# Fitting a nanobody to an anti-sigma factor antagonist

The surface covered by this binder is a mostly helical patch on an anti-sigma factor antagonist from Succinatimonas. Leucine, valine, isoleucine and phenylalanine side chains lie there among serines and basic residues. The binder is a 112-residue nanobody (VHH), which meets the patch with its three complementarity-determining regions (CDRs) and part of its framework.

Target sequence (possibly one domain of the protein): MKITPENFEKYTILTVEGRVDATTAETFYTQTAEFLEKDNKPLLLDFSNLEYISSAGLRSVLKIAKNCQTKHLFFACFALQKPVADVFKFSGFNTIIKIFADKDSAIASLTC

Starting nanobody: EVQLVESGGGLVQAGGSLRLSCVASGITIRDSLMAWYRQPPGNERDWVATIFDEFRLIADSVKGRFTVSRDNAKNTLYLQMNSLEPEDTATYYCWDFEHQIWGQGTLVTVSS

In silico complex, binder last:
């Protein structure tokens, strides 16, 4: 699992690659929380290269979303591959996590 | 062995209430992502509710009428259904994400 940050003036994009499973979910959460604390800006997760997410990974995403909500910061995920999108749909969490088809759609929602 | 057994279904008049139970064995529901689904006659299974940690998610179509809960001591998942309508007629299933298993279902029929 690899996280690559892109820090823009008004938001941060984190590209997440590989698998967020029981062995990587804590690292995913910790690294993401550090960026949120440092930058205190809207956070977008690029899932275009995320191949798998477990229930532990989903728990980490929900904790990040709650942290952003508490800070009144925009949070969204985008470009989910079908297996990962199905996890969010099957769990019903697509009803509380903002999900966009692509980067441009996610960035456009920041101005609304 | 992992097993889910639903109960509590039956015939009820519109406006009535039912509480469904899903008794789990072979897993500990406290640590599980679990959901309720329903399959109306001649239709696909639709997501109804999810419970995971402190999260309680309810489908928009039944929000305000249905609630999901669990009793960890009894290892039992519940679906409380209030203000039932004929459209709620379906076979109701509980589902465990980790093991990807379904119960056998319990039929709920709501009459006018």
């Amino acid at each position: 699992m690899k996280i690559t940050p892109e820090n823009f003036e008004k938001y941060t994009i984190l590209t997440v690659e590989g698998r967020v499973d029981a062995t990587t979910a804590e690292t995913f959460y910790t690294q993401t929380a550090e960026f949120l604390e440092k930058d205190n800006k809207p956070l977008l997760l690029d899932f275009s290269n995320l191949e798998y997410i477990s229930s532990a990974g989903l728990r980490s995403v929900l904790k990040i979303a709650k942290n952003c909500q508490t800070k009144h910061l925009f949070f969204a995920c985008f470009a989910l591959q079908k297996p990962v999108a199905d996890v969010f749909k099957f769990s019903g969490f697509n009803t509380i996590i903002k999900i966009f088809a692509d980067k441009d759609s996610a960035i456009a929602s920041l101005t609304c | 062995e992992v097993q889910l057994v639903e109960s509590g279904g039956g015939l009820v008049q519109a406006g009535g209430s039912l509480r469904l139970s899903c008794v789990a064995s072979g897993i500990t529901i406290r640590d599980s992502l679990m959901a309720w689904y329903r399959q109306p006659p001649g239709n696909e299974r639709d997501w109804v509710a999810t419970i995971f940690d402190e999260f309680r998610l309810i489908a928009d179509s039944v929000k305000g009428r249905f609630t999901v809960s669990r009793d960890n001591a009894k290892n039992t998942l519940y679906l409380q259904m209030n203000s039932l309508e004929p459209e709620d007629t379906a076979t109701y299933y509980c589902w465990d994400f980790e093991h990807q298993i379904w119960g056998q279902g319990t039929l709920v029929t709501v009459s006018s």

All structures and binding outcomes here come from computation, not experiment. Residues are numbered sequentially along each chain, without an antibody numbering scheme. Each design mutates the baseline, meaning the best nanobody so far, and is compared with it. Target residues are labeled as such; all others belong to the binder.

## Design 1: p.Phe97Gln

In CDR3, Phe97 rests against target Ser54, Ser55 and Val87. Replacing it with glutamine gives a predicted loss, so the starting nanobody remains the baseline.

Gln97 only grazes target Ser55. Binder Phe52 and Glu98 lose their contacts with that serine, and Glu54 loses its salt bridge to target Lys66. A flexible, polar side chain probably cannot replace the ring's broad packing surface.

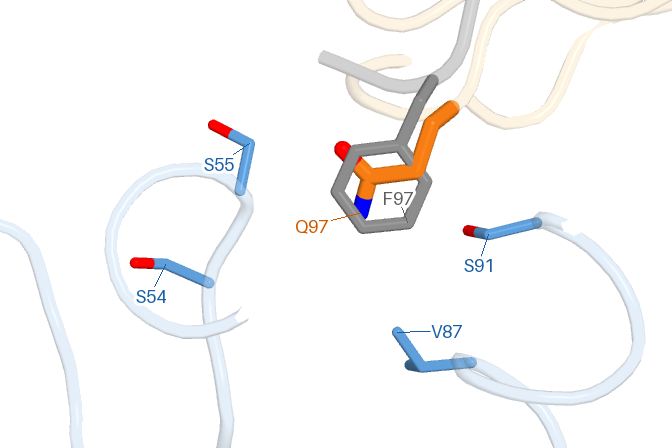
The p.Phe97Gln mutation beside target Ser54, Ser55, Val87 and Ser91, with the old side chain gray, the new one orange and target residues blue. The close-ups each come from a single predicted structure, whose polar contacts are dashed; some don't hold up in repeat predictions, and the text doesn't count them.

## Design 2: p.Glu98Asp

Glu98, also in CDR3, forms a hydrogen bond with target Ser55. Shortening it to aspartate is computed to be favorable, and Asp98 enters the baseline.

The hydrogen bond persists, so the contacts alone do not explain the gain. With one fewer rotatable bond, aspartate may hold its carboxylate in place at a smaller entropic cost.

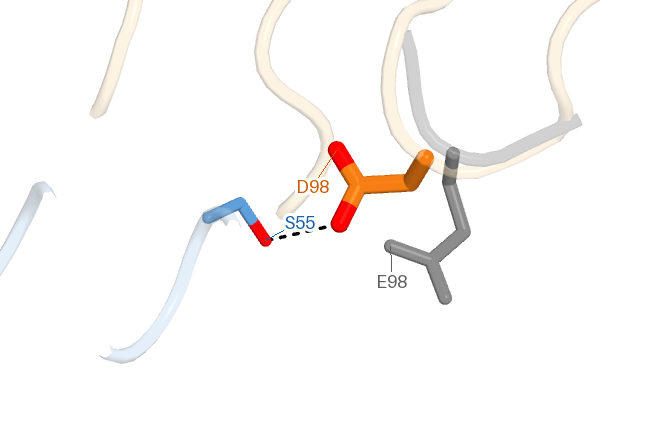
The p.Glu98Asp mutation with target Ser55.

## Design 3: p.Phe97Ile

Isoleucine, a branched hydrophobic residue, replaces the ring that lies on target Ser54, Ser55 and Val87. Predicted affinity falls, and Phe97 stays.

Ile97 touches target Ser55, Leu58 and Val87 but misses target Ser54. Binder Phe52 also reaches target Leu58, and Asp98 gains a hydrogen bond to the backbone of target Ser55. These additions do not compensate, which suggests that shape matters here as well as hydrophobicity.

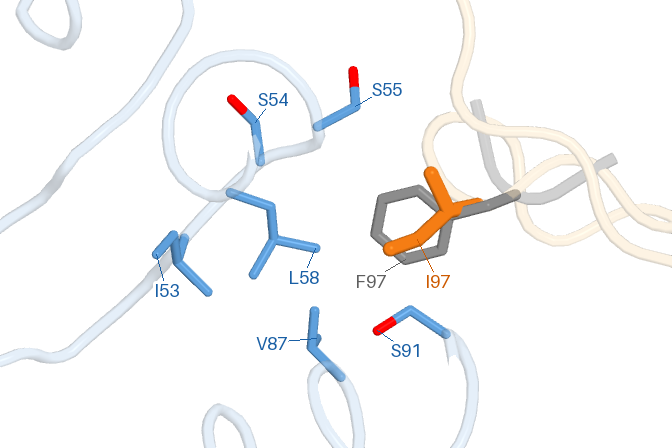
The p.Phe97Ile mutation among target Ile53, Ser54, Ser55, Leu58, Val87 and Ser91.

## Design 4: p.Leu33Ser and p.Phe52Met

Leu33 in CDR1 contacts target Ser91 and Phe93, while Phe52 in CDR2 spans target Ser55, Arg59, Leu62 and Phe93. Changing them to serine and methionine is expected to hurt binding, and neither is kept.

Ser33 trades its packing for a hydrogen bond to target Arg59. Met52 exchanges target Ser55 for target Leu58. Binder Trp47 gains a contact, while Asp31, Thr50 and Phe97 each lose one. Reduced nonpolar bulk is a plausible cause, but the two mutations cannot be judged separately.

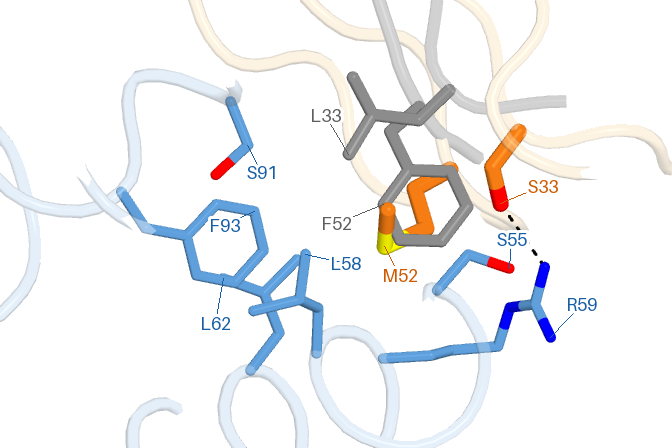
The p.Leu33Ser and p.Phe52Met mutations near target Ser55, Arg59, Leu62, Ser91 and Phe93.

## Design 5: p.Asp31Gly

Asp31 in CDR1 uses its backbone to hydrogen-bond with target Arg59. Removing the side chain leaves predicted affinity about level, and the baseline stands.

Gly31 makes the same bond. Any residue has a backbone to offer, which probably explains the tolerance.

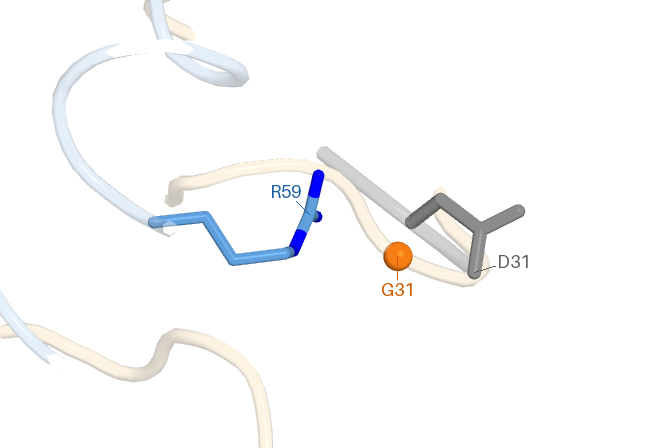
The p.Asp31Gly mutation with target Arg59.

## Design 6: p.Thr50Ala

Thr50 in CDR2 lies against target Ser91 and hydrogen-bonds to its backbone. Alanine brings a large predicted loss and is discarded.

The variant has no reliably modelled binding position, so its contacts cannot be read. Alanine lacks threonine's hydroxyl and methyl groups, and the combination of hydrogen bond and close packing may be what anchors this region.

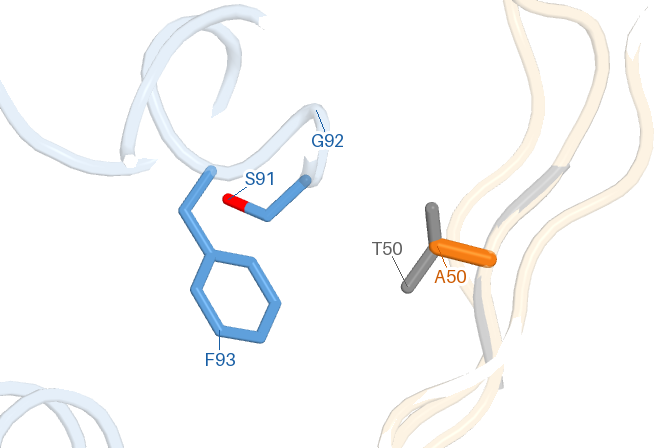
The p.Thr50Ala variant laid onto the earlier design's pose, beside target Ser91, Gly92 and Phe93.

## Design 7: p.Ser32Asp and p.Ile58Val

Neither Ser32 in CDR1 nor Ile58 in CDR2 makes lasting contact with the target. With aspartate and valine in their places, the design ranks higher, and both mutations join Asp98 in the baseline.

The new residues make no steady contact either. An indirect effect on loop shape or charge is possible, but the contacts offer no explanation, and neither mutation can be credited alone.

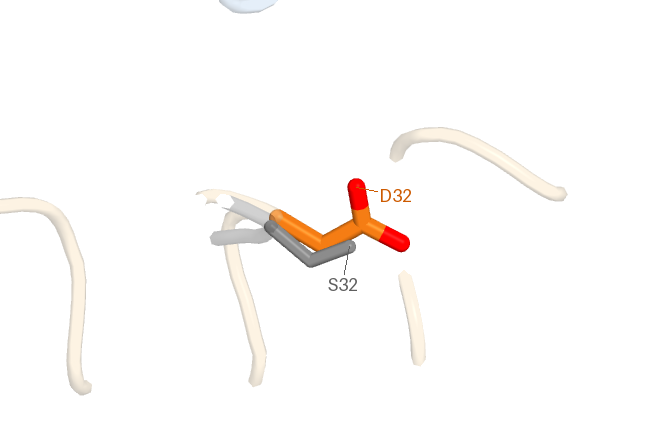
The p.Ser32Asp mutation, with no target residue close enough to be drawn.

## Design 8: p.Phe97Leu

Leucine takes the place of Phe97 over target Ser54, Ser55 and Val87. Predicted affinity falls sharply, so the baseline is unchanged.

Leu97 keeps those partners and adds target Leu58, while binder Leu33 and Asp98 gain hydrogen bonds with target Ser55. However, binder Phe55 and Leu57 both lose target Phe93. Removing the flat ring may alter how the nanobody sits, with consequences as far away as CDR2.

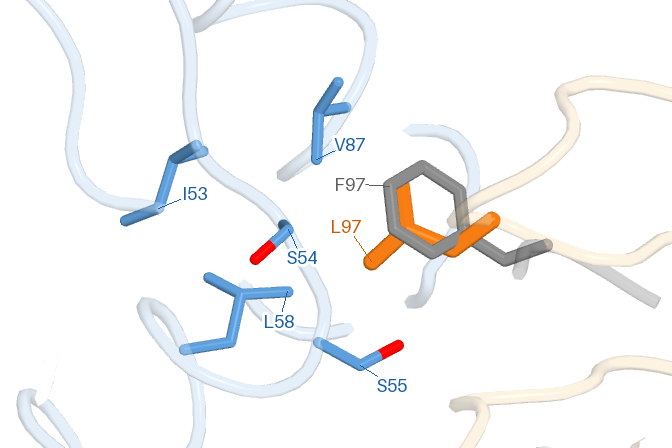
The p.Phe97Leu mutation among target Ile53, Ser54, Ser55, Leu58 and Val87.

## Design 9: p.Gln100Asn

Gln100 in CDR3 has no persistent partner on the target. The shorter asparagine is computed to be roughly neutral and is not carried forward.

Asn100 also lacks a stable contact, so this conservative exchange probably has little to disturb.

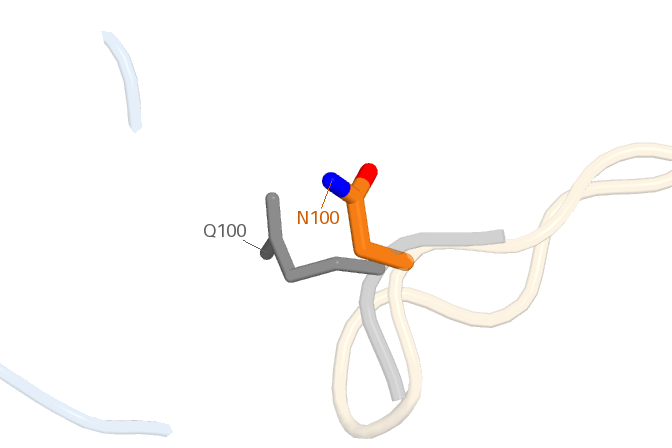
The p.Gln100Asn mutation, with no target residue within drawing range.

## Design 10: p.Phe55Tyr

Binder Phe55 in CDR2 lies on a hydrophobic cluster of target Leu62, Phe93 and Ile96. Adding a hydroxyl to make tyrosine yields a predicted gain, and this design becomes the baseline.

Tyr55 covers the same residues with no new hydrogen bond to the target, leaving the gain unexplained by contacts. The ring preserves the packing, and the hydroxyl may suit a partly exposed edge.

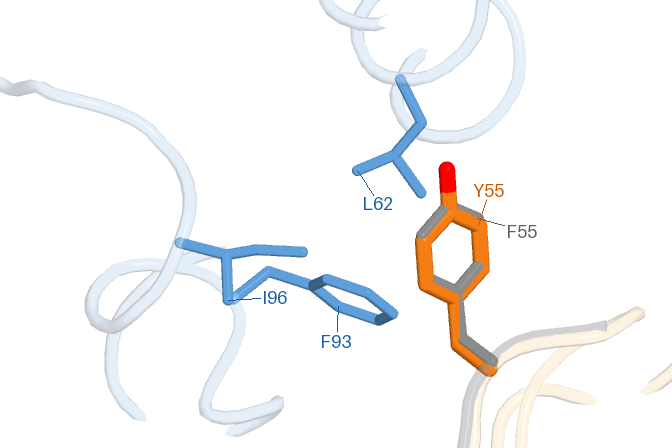
The p.Phe55Tyr mutation with target Leu62, Phe93 and Ile96.

## Design 11: p.Phe52Leu

Here leucine replaces Phe52, the ring bridging target Ser55, Arg59, Leu62 and Phe93. The change is computed to be unfavorable, and Phe52 is retained.

Leu52 reaches only target Arg59 and Phe93. Binder Phe97 exchanges target Ser55 for target Ile53, and Leu33 and Trp47 gain contacts. A flat aromatic face probably fills the space between arginine and hydrophobic neighbors better than an aliphatic chain does.

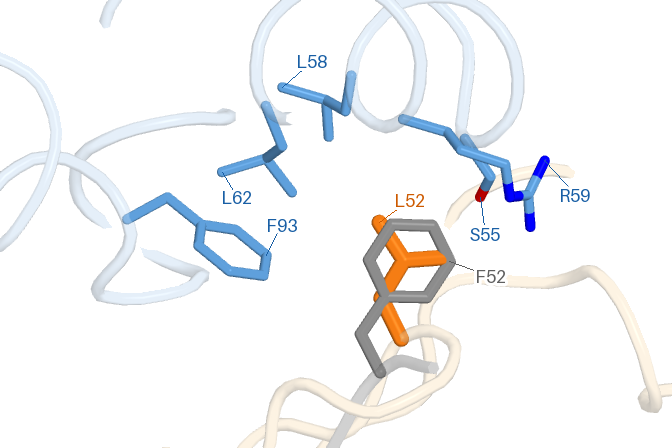
The p.Phe52Leu mutation among target Ser55, Leu58, Arg59, Leu62 and Phe93.

## Design 12: p.Phe97Leu

This mutation returns in the baseline containing Tyr55, where Phe97 still touches target Ser54, Ser55 and Val87. The design ranks far lower and is set aside.

Leu97 contacts only target Ser54 and Val87, although binder Leu33 and Asp98 again gain bonds with target Ser55. This time no CDR2 contact disappears, which points to the missing ring itself as the common cause.

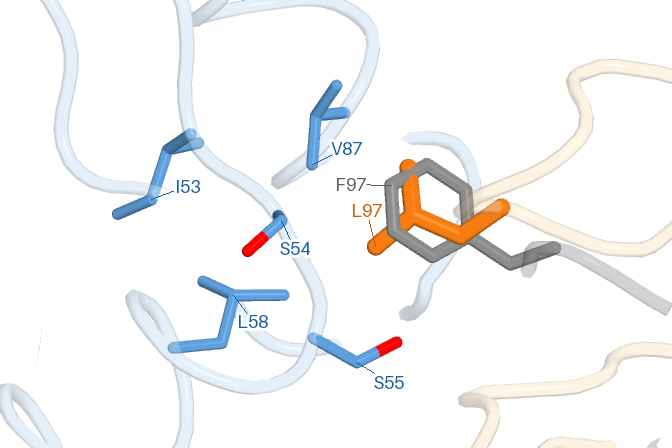
The p.Phe97Leu mutation near target Ile53, Ser54, Ser55, Leu58 and Val87.

## Design 13: p.Asp31Asn

In the current baseline, Asp31 merely brushes target Arg59. Exchanging its acid for an amide makes no appreciable predicted difference, so Asp31 stays.

Asn31 hydrogen-bonds to that arginine through its backbone, as glycine does. The negative charge at this position appears dispensable.

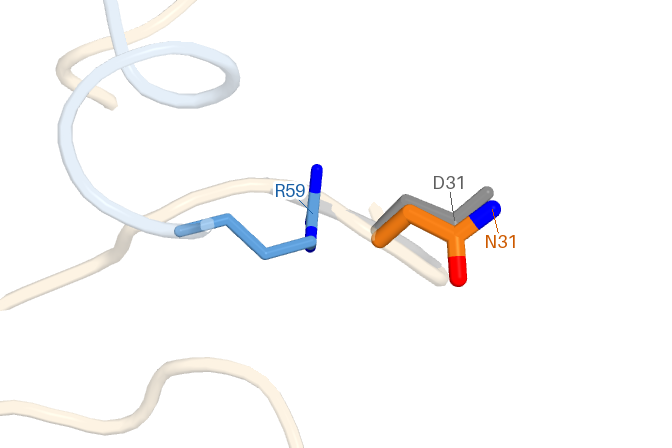
The p.Asp31Asn mutation with target Arg59.

## Design 14: p.Asp31Gly and p.Phe52Leu

Glycine replaces Asp31, which skims target Arg59, and leucine replaces Phe52, which contacts target Ser55, Arg59, Leu62 and Phe93. The pair is expected to hurt binding severely and is dropped.

Gly31 forms the backbone bond to target Arg59. Leu52 picks up target Leu58 but loses target Ser55 and Leu62. Since p.Phe52Leu is unfavorable alone, it probably contributes. Glycine, neutral in an earlier baseline, may add to the predicted loss by loosening CDR1.

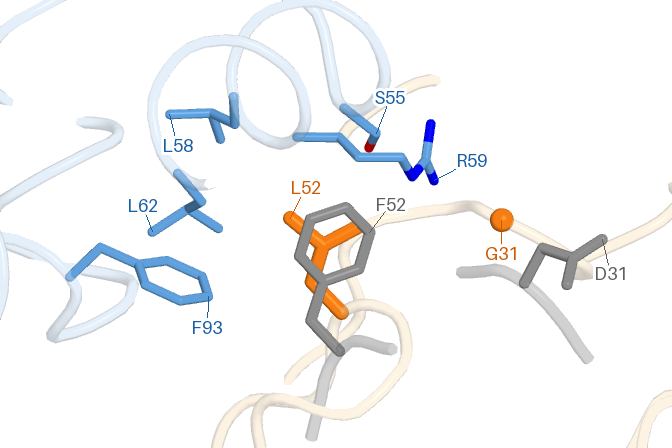
The p.Asp31Gly and p.Phe52Leu mutations near target Ser55, Leu58, Arg59, Leu62 and Phe93.

## Design 15: p.Leu57Phe

Leu57 in CDR2 nestles against target Phe93 and Ile96. Enlarging it to phenylalanine causes a steep drop in predicted affinity, and leucine remains.

Phe57 touches target Leu62 and Ile96 but not target Phe93. Binder Tyr55 loses target Phe93 and Ile96, and Thr50 no longer packs against target Ser91. The larger ring seems to crowd its neighbors out of position.

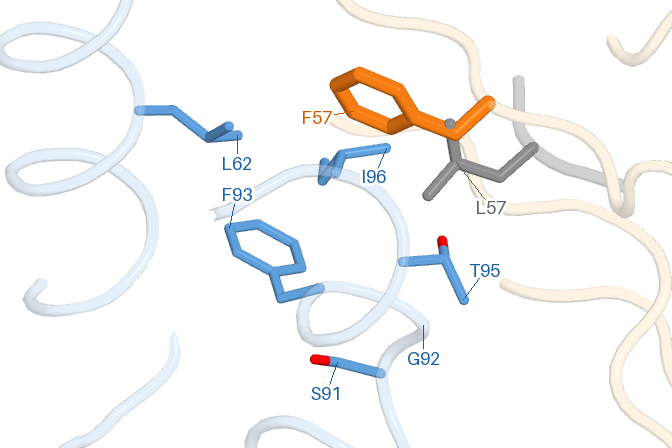
The p.Leu57Phe mutation near target Leu62, Ser91, Phe93 and Ile96.

## Design 16: p.Arg56Thr

Arg56 lies between Tyr55 and Leu57 in CDR2, without a steady target contact of its own. Threonine here is computed to be strongly unfavorable, so the baseline holds.

Thr56 has no steady contact either, but the nanobody shifts on the target. Binder Phe52 loses target Ser55, and Tyr55 loses target Phe93 and Ile96. Arginine may support the loop conformation that presents these rings, or the beta-branched threonine may distort it.

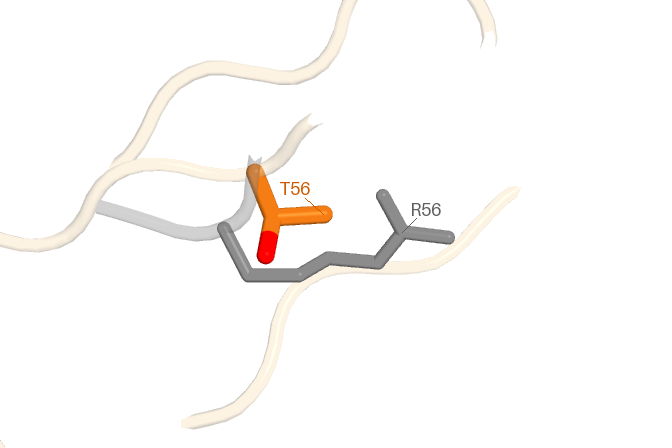
The p.Arg56Thr mutation, with no target residue near enough to be drawn.

## Design 17: p.Asp31Gly and p.Phe97Leu

Asp31, in light contact with target Arg59, becomes glycine, while Phe97, over target Ser54, Ser55 and Val87, becomes leucine. A large predicted loss follows, and neither mutation is adopted.

Gly31 makes its backbone bond to target Arg59, and Leu97 loses target Ser55. The result resembles design 12, so the leucine is probably sufficient to explain it.

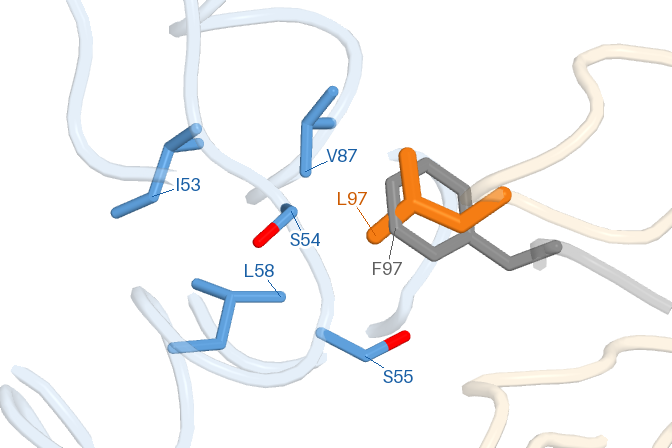
The p.Phe97Leu mutation beside target Ile53, Ser54, Ser55, Leu58 and Val87.

## Design 18: p.Phe97Tyr and p.Asp98Thr

Tyrosine replaces Phe97 on target Ser54, Ser55 and Val87, and threonine replaces Asp98, which hydrogen-bonds to target Ser55. This combination ranks lower, leaving the baseline intact.

Tyr97 keeps the ring's contacts and adds a hydrogen bond to the backbone of target Ile53. Thr98 still bonds to target Ser55, so the contacts do not account for the result. Burying a hydroxyl or removing the carboxylate could be costly, but neither is tested alone here.

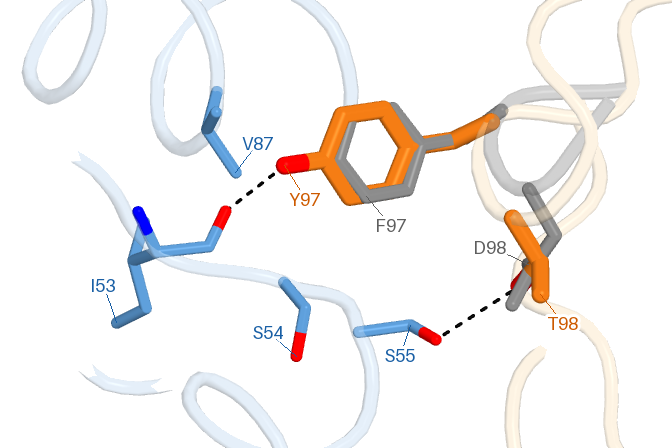
The p.Phe97Tyr and p.Asp98Thr mutations with target Ile53, Ser54, Ser55 and Val87.

## Design 19: p.Asp98Ser

Serine replaces Asp98, the hydrogen-bond partner of target Ser55. Predicted affinity falls, and aspartate is kept.

Ser98 makes only marginal contact with target Ser55. Taken with the glutamate and threonine variants, this suggests that a short side chain ending in a carboxylate suits the position best.

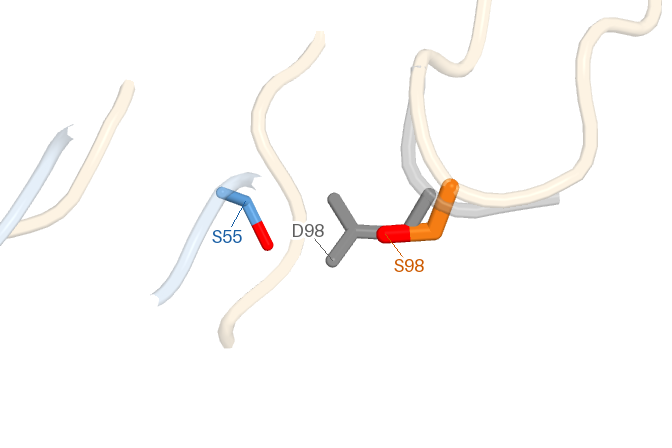
The p.Asp98Ser mutation with target Ser55.

## The resulting complex

Design 10 is the best overall, carrying p.Ser32Asp, p.Phe55Tyr, p.Ile58Val and p.Glu98Asp. Its predicted binding is far better than the starting nanobody's, and its interface is modelled with confidence.

Final nanobody: EVQLVESGGGLVQAGGSLRLSCVASGITIRDDLMAWYRQPPGNERDWVATIFDEYRLVADSVKGRFTVSRDNAKNTLYLQMNSLEPEDTATYYCWDFDHQIWGQGTLVTVSS

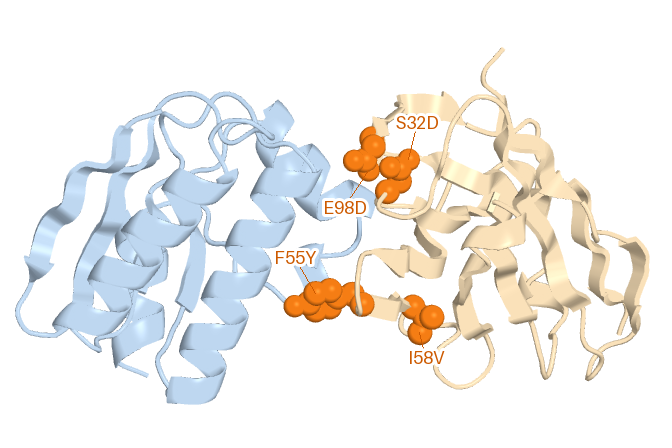
The whole final complex, with the target pale blue, the binder pale orange and side chains that differ from the start as orange spheres.

## What the target asks of a binder

The predictions favor aromatic rings at three binder positions: Phe97 over target Ser54, Ser55 and Val87; Phe52 across target Ser55, Arg59, Leu62 and Phe93; and Tyr55 on target Leu62, Phe93 and Ile96. Beside them, Leu57 fits better than a bulkier ring. The favored polar residues are Thr50, bonded to the backbone of target Ser91, and Asp98, bonded to target Ser55.

In the model, binder Asp53 also forms a salt bridge with target Arg59, Tyr37 and Trp95 engage target Phe90, Trp47 covers target Gly92, and Leu33 contacts target Ser91 and Phe93. None of these is mutated alone, so their individual importance is unknown. Binder positions 31 and 100 tolerate the single substitutions tried.

The predictions argue against replacing Phe52 or Phe97 with nonaromatic side chains, trimming Thr50 to alanine, enlarging Leu57 or removing the carboxylate of Asp98. They also favor retaining Arg56 despite its lack of steady contact. Extra hydrogen bonds repeatedly accompany predicted losses, so preserving the fit of the rings appears to matter more than adding contacts.